# Reading an Antibody Interface One Substitution at a Time

The starting design was an antibody Fv of 226 residues, set against a putative restriction endonuclease domain-containing protein from Cyanobacteriota. Every effect described here was judged from computer-predicted structures, and none was measured.

Target sequence: MELTAEGDLIIMPPTGGESGIRNSDLNADLVIWNRQTRLGYVFDSSTIFKLPNGAKRSPDVSWVIRERWEALSAEDRRRFPPLCPDFVIELRSETDSLPPLQRKMEEYLANGLRLGWLLDPQTPLAEIYRPDREVETLNFSTQQISPSLSGELVLPEFILDLTSIFHFE

Starting design: VH: EVQLLESGGGLVQPGGSLRLSCAASGFTISDDIMAWVRQAPGKGLEWVSLLFVWVGETYYADSVKGRFTISRDNSKNTLFLQMNRLRVEDTAVYFCVRSRRYGPLFGDLWGRGTLVTVSS VL: DIQMTQSPSTLSASVGDRVTMTCRASQTITPLLAWYQQKPGKAPKLLIYQADTLQSGIPSRFSGSGSGTEFTLTISSLQPDDVATYYCQQIYSGRTFGLGTKVEIK

Predicted complex (target, then binder):
Amino acid sequence: MELTAEGDLIIMPPTGGESGIRNSDLNADLVIWNRQTRLGYVFDSSTIFKLPNGAKRSPDVSWVIRERWEALSAEDRRRFPPLCPDFVIELRSETDSLPPLQRKMEEYLANGLRLGWLLDPQTPLAEIYRPDREVETLNFSTQQISPSLSGELVLPEFILDLTSIFHFE
Amino acid sequence: EVQLLESGGGLVQPGGSLRLSCAASGFTISDDIMAWVRQAPGKGLEWVSLLFVWVGETYYADSVKGRFTISRDNSKNTLFLQMNRLRVEDTAVYFCVRSRRYGPLFGDLWGRGTLVTVSS
Amino acid sequence: DIQMTQSPSTLSASVGDRVTMTCRASQTITPLLAWYQQKPGKAPKLLIYQADTLQSGIPSRFSGSGSGTEFTLTISSLQPDDVATYYCQQIYSGRTFGLGTKVEIK
């Protein structure tokens, strides 16, 4: 369940099994990297963030840099953290349409997101969201490129293999 | 025992080419960041190239972009560095270096190095 | 490019001395810094990673500290086996090394 900046409630359908596997794999890759670098904190889809614009959002995967998380009071850490994550992944499930997810990603950018990935296994494509830049789209059905995404300077030395995320037997 | 062993160094004229090899033993190159790092005689360390093995992504230092190519052959557990249009300033000992994807992300295993000399 | 400045370039000390050397980055890199030891004619060896974590098999007399742009390698009691050149490396953007600190016994 999420809340828009205007106060509208959004009730989300249950996640399907394949999306559950993909979400778990995404979280595991980021958690492993984060345990080695100790640069921040990783959150799963059950965490609700209170964005500066008043919206309450639950990204599929999120990450907050250590200094920002540790600056929060103990109460804020236990409730809805009052910040926008530094990094977000949104995974399109079979029941999701693309435009609402794209609007969510733009909302994160407007609220302080430093890097975001929208992953669409159906098309298949990935969209990369960066402040002050146009969205970069990687369409893996029409491009002959290695399917990977770099964490850039936000997640140094983190490179995600999309092959394992986009392919199910 | 876990080892990296470089080969293919030697004397070459400016403008020439060499191909360095790095054979891994005691482990399989898979979830690793493989690198080439060089050291000119009497000088410090300079990273040259990276390969993020699990995704095939490559990166190069500005001084070698367009001239050097890092690659691998997983069937032979071997990393390569193709060096083209060599210059005198490329003269160095070249080290093969491993960093673990699920470890410190720094070079925890180094080969002994192979000497490349570029001179007339 | 992130520039790494090491100081001093050469350090002479007696066996048993506490030895300290520094590495300064041109921008914040915390905690993505490592220290390497290179003995003459040998490949470098990883000592410290993530600024302060001791690599397996490295003697406890080695320690690292620092954050932001300034980092320190300390040898609590210098041994003859510690004669080497010490390099820092950052991996926040690229993989830049410092120019090294050469440690000698007086």
């Amino acid at each position: 369940m999420e809340l828009t900046a205007e106060g509208d409630l959004i009730i989300m359908p249950p996640t399907g099994g394949e999306s559950g596997i993909r979400n778990s794999d995404l979280n595991a890759d980021l958690v492993i990297w984060n345990r080695q670098t100790r640069l921040g904190y990783v959150f799963d889809s059950s965490t609700i963030f209170k964005l500066p614009n008043g919206a309450k959002r639950s990204p599929d995967v999120s990450w907050v840099i250590r200094e920002r998380w540790e600056a929060l009071s103990a109460e804020d850490r236990r409730r809805f953290p009052p910040l926008c994550p530094d990094f977000v992944i949104e995974l399109r499930s079979e029941t999701d349409s693309l435009p609402p997810l794209q609007r969510k990603m733009e909302e994160y950018l407007a609220n302080g997101l430093r890097l975001g990935w929208l992953l669409d296994p159906q098309t298949p494509l990935a969209e990369i969201y960066r402040p002050d830049r146009e969205v970069e789209t990687l369409n893996f059905s029409t491009q002959q490129i290695s399917p990977s995404l770099s964490g850039e300077l936000v997640l140094p030395e983190f490179i995600l293999d999309l092959t394992s995320i986009f392919h199910f037997e | 025992e876990v080892q990296l062993l470089e080969s293919g160094g030697g004397l070459v004229q400016p403008g020439g080419s060499l191909r360095l090899s790095c054979a891994a033993s005691g482990f399989t190159i898979s979830d690793d960041i493989m690198a080439w790092v060089r050291q000119a005689p009497g000088k410090g360390l300079e990273w040259v190239s990276l390969l993020f093995v699990w995704v095939g992504e490559t990166y190069y230092a500005d001084s070698v972009k367009g001239r050097f190519t890092i690659s691998r052959d997983n069937s032979k557990n071997t990393l390569f560095l193709q060096m083209n249009r060599l210059r005198v300033e490329d003269t160095a000992v070249y080290f093969c270096v491993r960093s673990r994807r699920y470890g410190p992300l720094f070079g925890d295993l180094w080969g002994r190095g192979t000497l490349v000399t570029v001179s007339s | 490019d992130i520039q790494m400045t090491q100081s001093p370039s050469t350090l002479s000390a007696s066996v048993g001395d506490r030895v300290t050397m520094t590495c300064r980055a041109s921008q914040t890199i915390t905690p993505l810094l490592a220290w390497y030891q290179q003995k003459p004619g040998k490949a470098p060896k990883l000592l410290i990673y993530q600024a302060d974590t001791l690599q397996s098999g490295i003697p406890s007399r080695f320690s690292g500290s620092g954050s932001g742009t300034e980092f320190t390698l300390t040898i609590s009691s210098l041994q003859p086996d510690d004669v080497a050149t010490y390099y820092c490396q950052q991996i926040y953007s690229g993989r830049t090394f410092g120019l090294g600190t050469k440690v000698e016994i007086k």

The prefixes H: and L: mark the binder's heavy and light chains, and residues without a prefix belong to the target. Numbering runs sequentially along each chain and follows no antibody scheme.

In the starting model, CDR-H2 lay against the target strands bearing S148, I159 and D161, with H:F52, H:V55 and H:Y59 gathered around I159. CDR-H3 reached a helix, where H:R101 formed a salt bridge with D29 and H:Y102 leaned on I32. CDR-L1 and CDR-L2 met the stretch from Q36 to L39, while CDR-L3 covered the loop carrying L153, P156 and E157.

## 1. L:L32V

With L:L32V on the binder, predicted binding dropped sharply from the starting level. The leucine, in CDR-L1, had rested against T37, L39 and P156, bridging two separate stretches of the target. The valine variant could not be placed on the target with confidence. Valine is also hydrophobic, but it is shorter and branches close to the backbone, so it probably could not fill the same space. The leucine stayed.

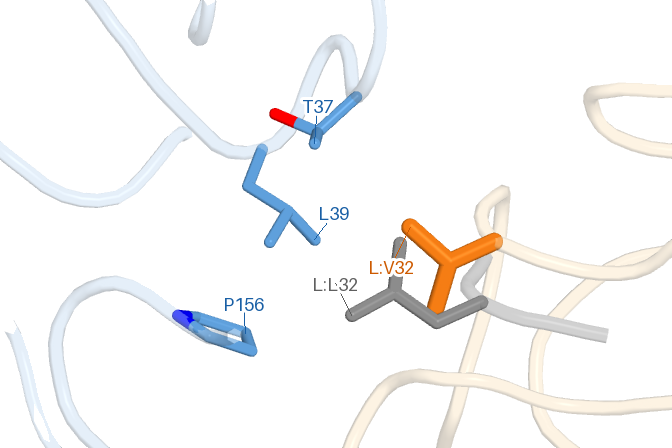
The L:L32V site with target T37, L39 and P156, showing the old side chain in gray, the new one in orange and the target's residues in blue. In every panel, a dashed line is a polar contact in that particular model; the description keeps to bonds found in a majority of the models.

## 2. H:F52Y

Relative to the starting design, H:F52Y was predicted to bind better. The phenylalanine, in CDR-H2, had lain against I159. Tyrosine preserved that contact and added a hydrogen bond to E157. The likely lesson is that a ring beside both a hydrophobic residue and a carboxylate can serve the two at once if it carries a hydroxyl. This variant became the best design so far.

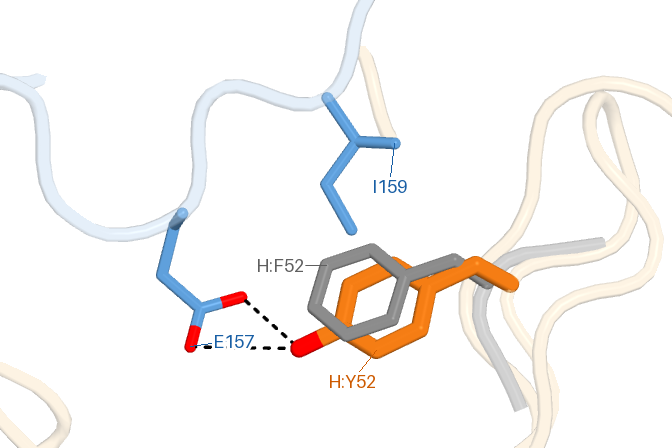
H:F52Y beside target E157 and I159.

## 3. H:L105K

Against the best design so far, the H:L105K variant lost heavily on predicted affinity. This CDR-H3 leucine had only grazed Q36, T37 and E157, and with lysine the model found no dependable binding arrangement. Such faint contacts do not explain the loss. The leucine may have supported the loop from within, where a charge would be hard to accommodate. It was retained.

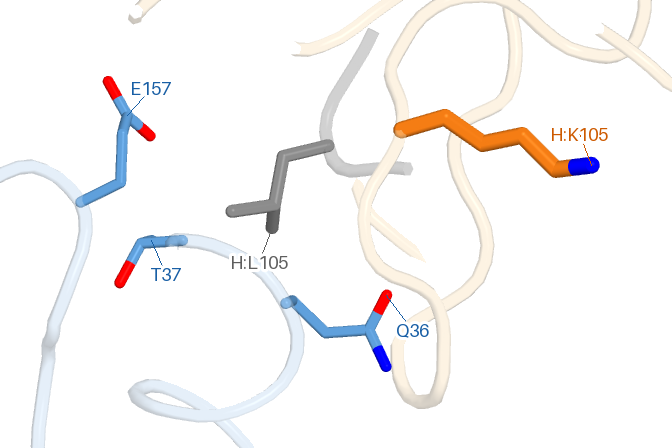
H:L105K, with the variant overlaid on the earlier design's pose, near target Q36, T37 and E157.

## 4. H:G103P

H:G103P modified the same loop, and the computed affinity fell steeply. The glycine had made only a glancing contact with Q36, and the proline variant's position on the target was uncertain. Glycine permits backbone angles that proline's ring forbids, so the substitution plausibly distorted CDR-H3. It was dropped.

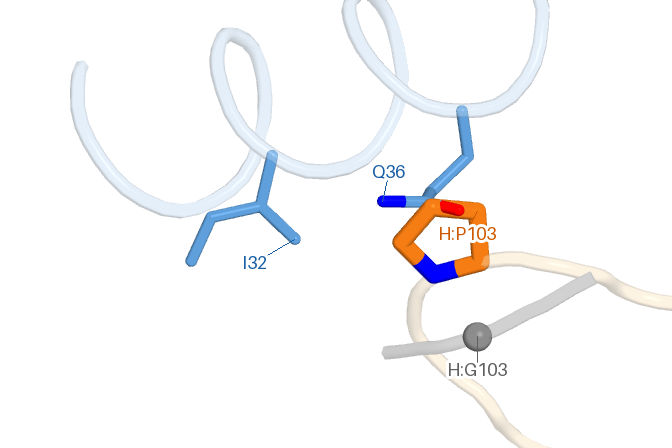
H:G103P, superimposed on the earlier design's pose, with target I32 and Q36.

## 5. H:Y52H

H:Y52H sent predicted binding far below that of the best design so far. The tyrosine had hydrogen-bonded to E157 while covering I159, whereas histidine yielded no trustworthy complex. Histidine can donate a hydrogen bond, but its ring is smaller and more polar. Since phenylalanine had worked without any such bond, poorer coverage of I159 seems the likelier cause. Tyrosine stayed.

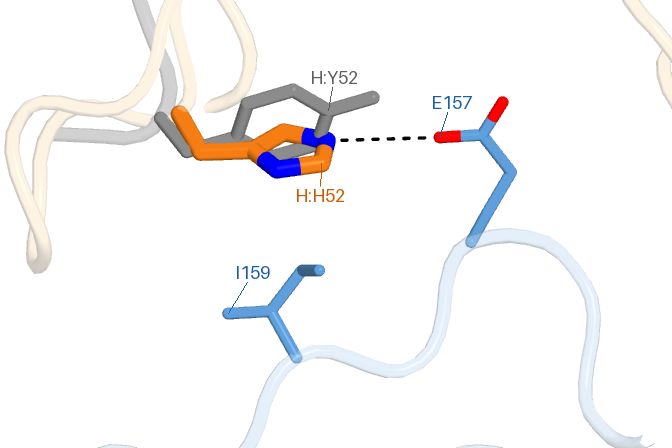
H:Y52H with target E157 and I159.

## 6. L:I91T

Compared with the best design so far, L:I91T was expected to bind much worse. The isoleucine, in CDR-L3, had pressed against E157, and the threonine variant had no reliable placement. A glutamate has a nonpolar stem as well as a charged tip, and the smaller, more polar threonine may have made a poor surface for that stem. The substitution was set aside.

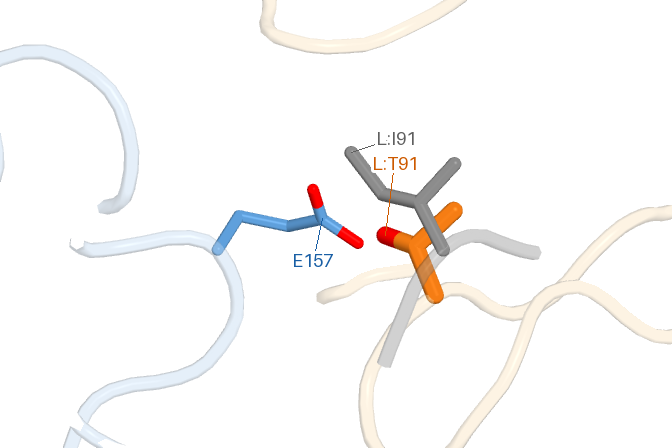
L:I91T next to target E157.

## 7. H:R101Y

The H:R101Y variant trailed the best design so far by a wide margin in predicted affinity. Arginine's salt bridge with D29 gave way to a hydrogen bond from tyrosine to the backbone of I159. Elsewhere, H:L105 settled against E157 and L:T30 against L39, but H:W54 lost its own hydrogen bond to the I159 backbone. The new contacts apparently did not make up for those given up, a reminder that a substitution has to be read across the whole interface. Arginine was kept.

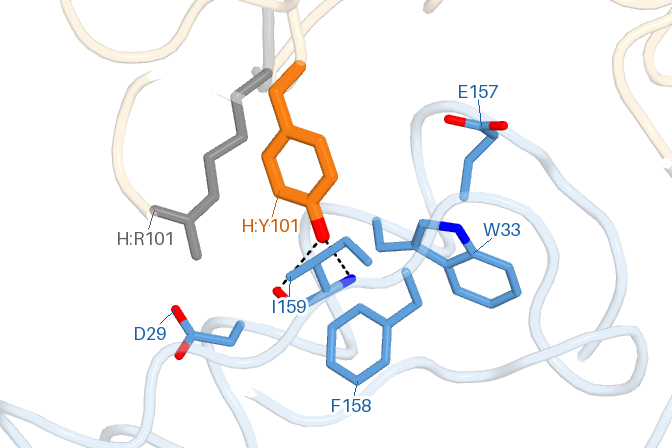
H:R101Y among target D29, W33, E157, F158 and I159.

## 8. H:W54V

When H:W54V was introduced into CDR-H2, modelled affinity fell a long way. Tryptophan had hydrogen-bonded to the backbone of I159, and without it the model could not settle on a bound structure. Valine has neither the indole NH nor the broad ring surface, and either loss could have mattered. Tryptophan remained.

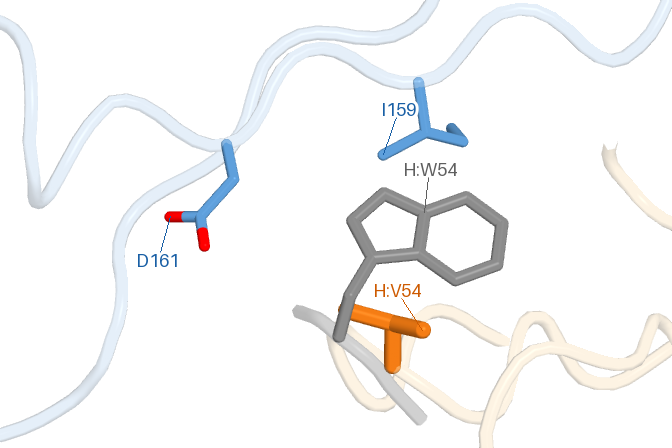
H:W54V near target I159 and D161.

## 9. H:Y52V

With H:Y52V, predicted binding was down sharply against the best design so far. Valine replaced the ring that had spanned E157 and I159, and no convincing complex emerged. Hydrophobic character alone was evidently insufficient, and the position seemed to need the size and flat face of phenylalanine or tyrosine. The variant was discarded.

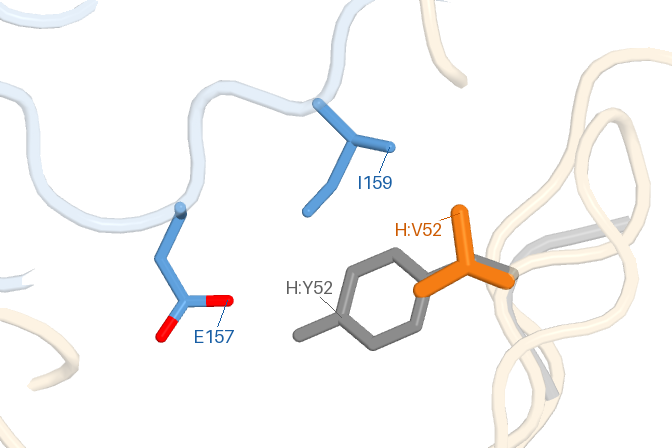
H:Y52V alongside target E157 and I159.

## 10. L:R95S

Relative to the best design so far, L:R95S was predicted to bind far more weakly. This CDR-L3 arginine had formed a salt bridge with E157, and the serine variant could not be positioned reliably. Short and uncharged, serine probably left the carboxylate without a countercharge, even with the H:Y52 hydroxyl still available. Arginine stayed.

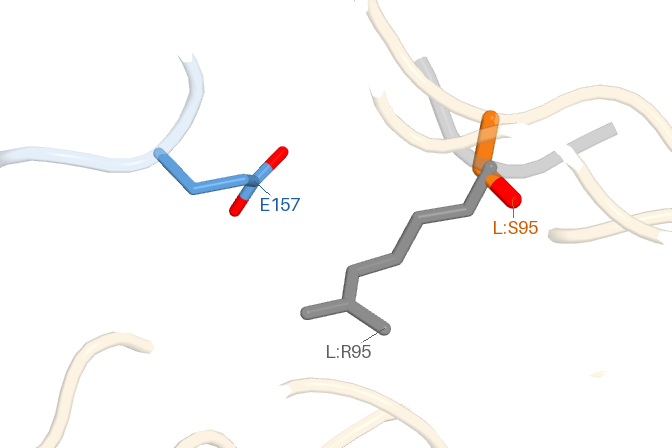
L:R95S facing target E157.

## 11. L:Q50N

The L:Q50N variant roughly tied with the best design so far on computed affinity. The CDR-L2 glutamine had hydrogen-bonded to the backbone of Q36, nestled against that residue, and used its own backbone to bond with R38. Asparagine, one carbon shorter, kept the hydrogen bonds and gave up the close packing, which suggests that the packing contributed little. With no clear gain, glutamine was retained.

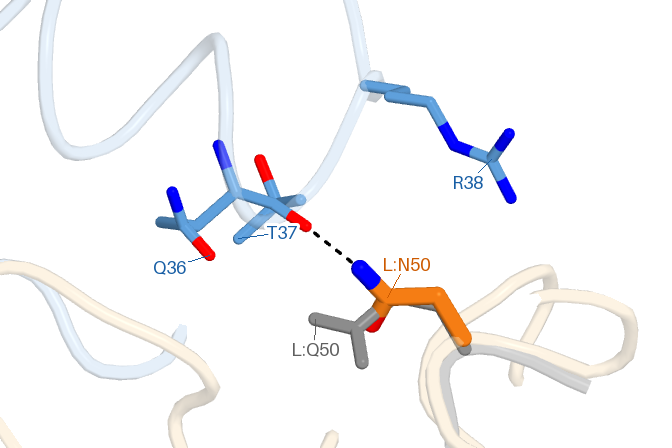
L:Q50N with target Q36, T37 and R38.

## 12. L:T30Y

L:T30Y altered CDR-L1, and predicted affinity rose. Threonine had merely brushed L39, whereas tyrosine lay against it and also reached I65 on a target strand. The larger ring probably helped by covering hydrophobic surface that threonine had left open. L:Q50 lost its packing against Q36, a contact that step 11 had suggested was dispensable. The variant became the best design so far.

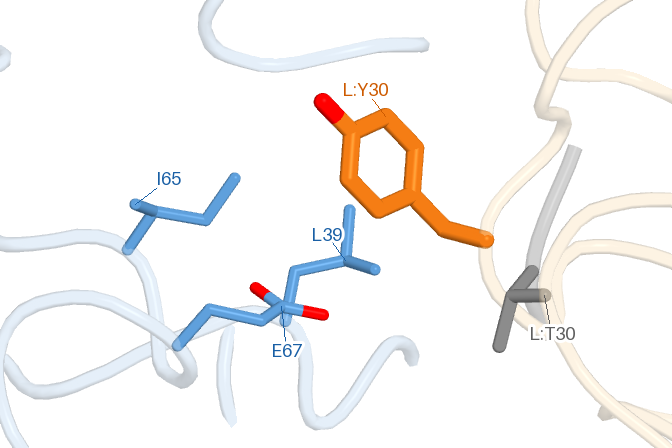
L:T30Y near target L39, I65 and E67.

## 13. H:Y52T

H:Y52T brought predicted binding far down from the best design so far. The tyrosine now rested against both E157 and I159 while still hydrogen-bonding to E157, and threonine left the binding geometry unresolved. Its hydroxyl sits on a much shorter side chain with no ring. As with histidine and valine, the likely fault was the absence of a large, mostly nonpolar face. Tyrosine was kept.

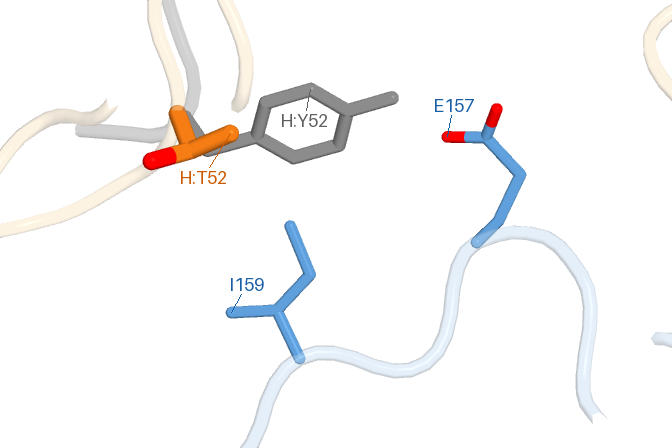
H:Y52T, overlaid on the earlier design's pose, with target E157 and I159.

## 14. H:E57R

Set beside the best design so far, H:E57R was expected to bind better. The CDR-H2 glutamate had hydrogen-bonded to S148. Arginine did so too, added a bond to that residue's backbone and lay against I159, while H:W54 also came to rest on I159. No salt bridge appeared, so arginine's length and hydrogen-bond donors offer the most direct explanation, although removing a negative charge from this acidic region may have helped. The substitution was carried forward.

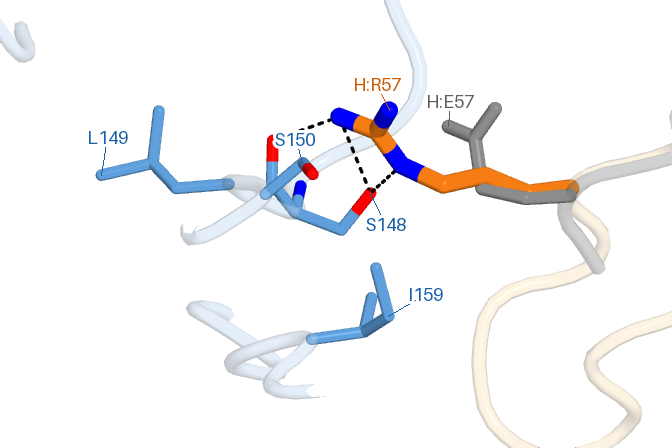
H:E57R with target S148, L149, S150 and I159.

## 15. H:R101H

Against the best design so far, the H:R101H variant lost badly on predicted affinity. By this point the arginine only skimmed D29 and I159, and histidine made no consistent contact with the target. H:Y52 also lost its packing against E157, and H:W54 lost its hydrogen bond to the I159 backbone, just as with H:R101Y. Both rings may therefore have disturbed the seating of CDR-H2, a cost that the loss of the earlier salt bridge would not explain. Arginine stayed.

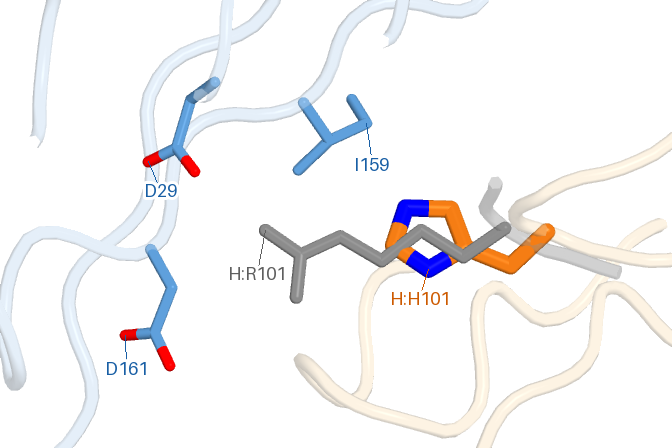
H:R101H near target D29, I159 and D161.

## The resulting design

The best design overall came from step 14 and carried H:F52Y + H:E57R + L:T30Y. It was predicted to bind far better than the starting design, and its interface was modelled with confidence.

Final design: VH: EVQLLESGGGLVQPGGSLRLSCAASGFTISDDIMAWVRQAPGKGLEWVSLLYVWVGRTYYADSVKGRFTISRDNSKNTLFLQMNRLRVEDTAVYFCVRSRRYGPLFGDLWGRGTLVTVSS VL: DIQMTQSPSTLSASVGDRVTMTCRASQTIYPLLAWYQQKPGKAPKLLIYQADTLQSGIPSRFSGSGSGTEFTLTISSLQPDDVATYYCQQIYSGRTFGLGTKVEIK

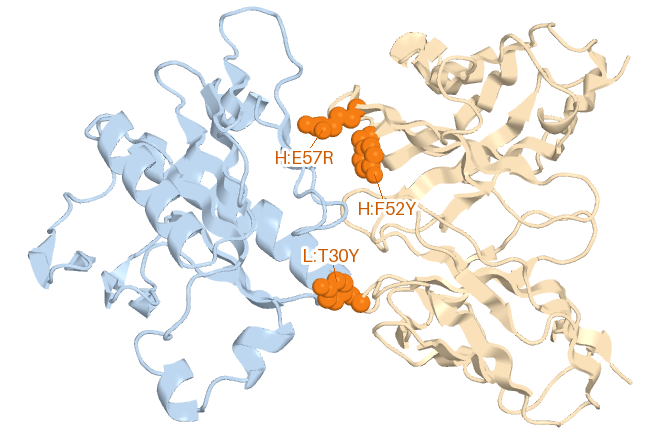
The whole final complex, with the target in pale blue, the binder in pale orange and the side chains that differ from the start as orange spheres.

## What this target wants from a binder

The predictions favored close engagement of E157 and I159. Position H:52 needed a large aromatic ring, with tyrosine preferred to phenylalanine. Tryptophan at H:54 bonded to the I159 backbone, and arginine at H:57 linked S148 with I159. From the light chain, E157 was best met by a positive charge at L:95 and a nonpolar isoleucine at L:91.

Around L39, the models favored hydrophobic side chains with enough reach: leucine at L:32 to span T37 and P156, and tyrosine at L:30 to extend to I65. Either amide served at L:50. In the final model L:D52 and L:T53 also engaged R38, though neither was varied.

The predictions argued against smaller side chains at H:52, H:54, L:32, L:91 and L:95. They also disfavored tyrosine or histidine in place of H:R101, proline in place of H:G103 and lysine in place of H:L105. Those CDR-H3 residues seemed to matter even when they hardly met the target, so a faint contact was a poor reason to treat a position as free to change.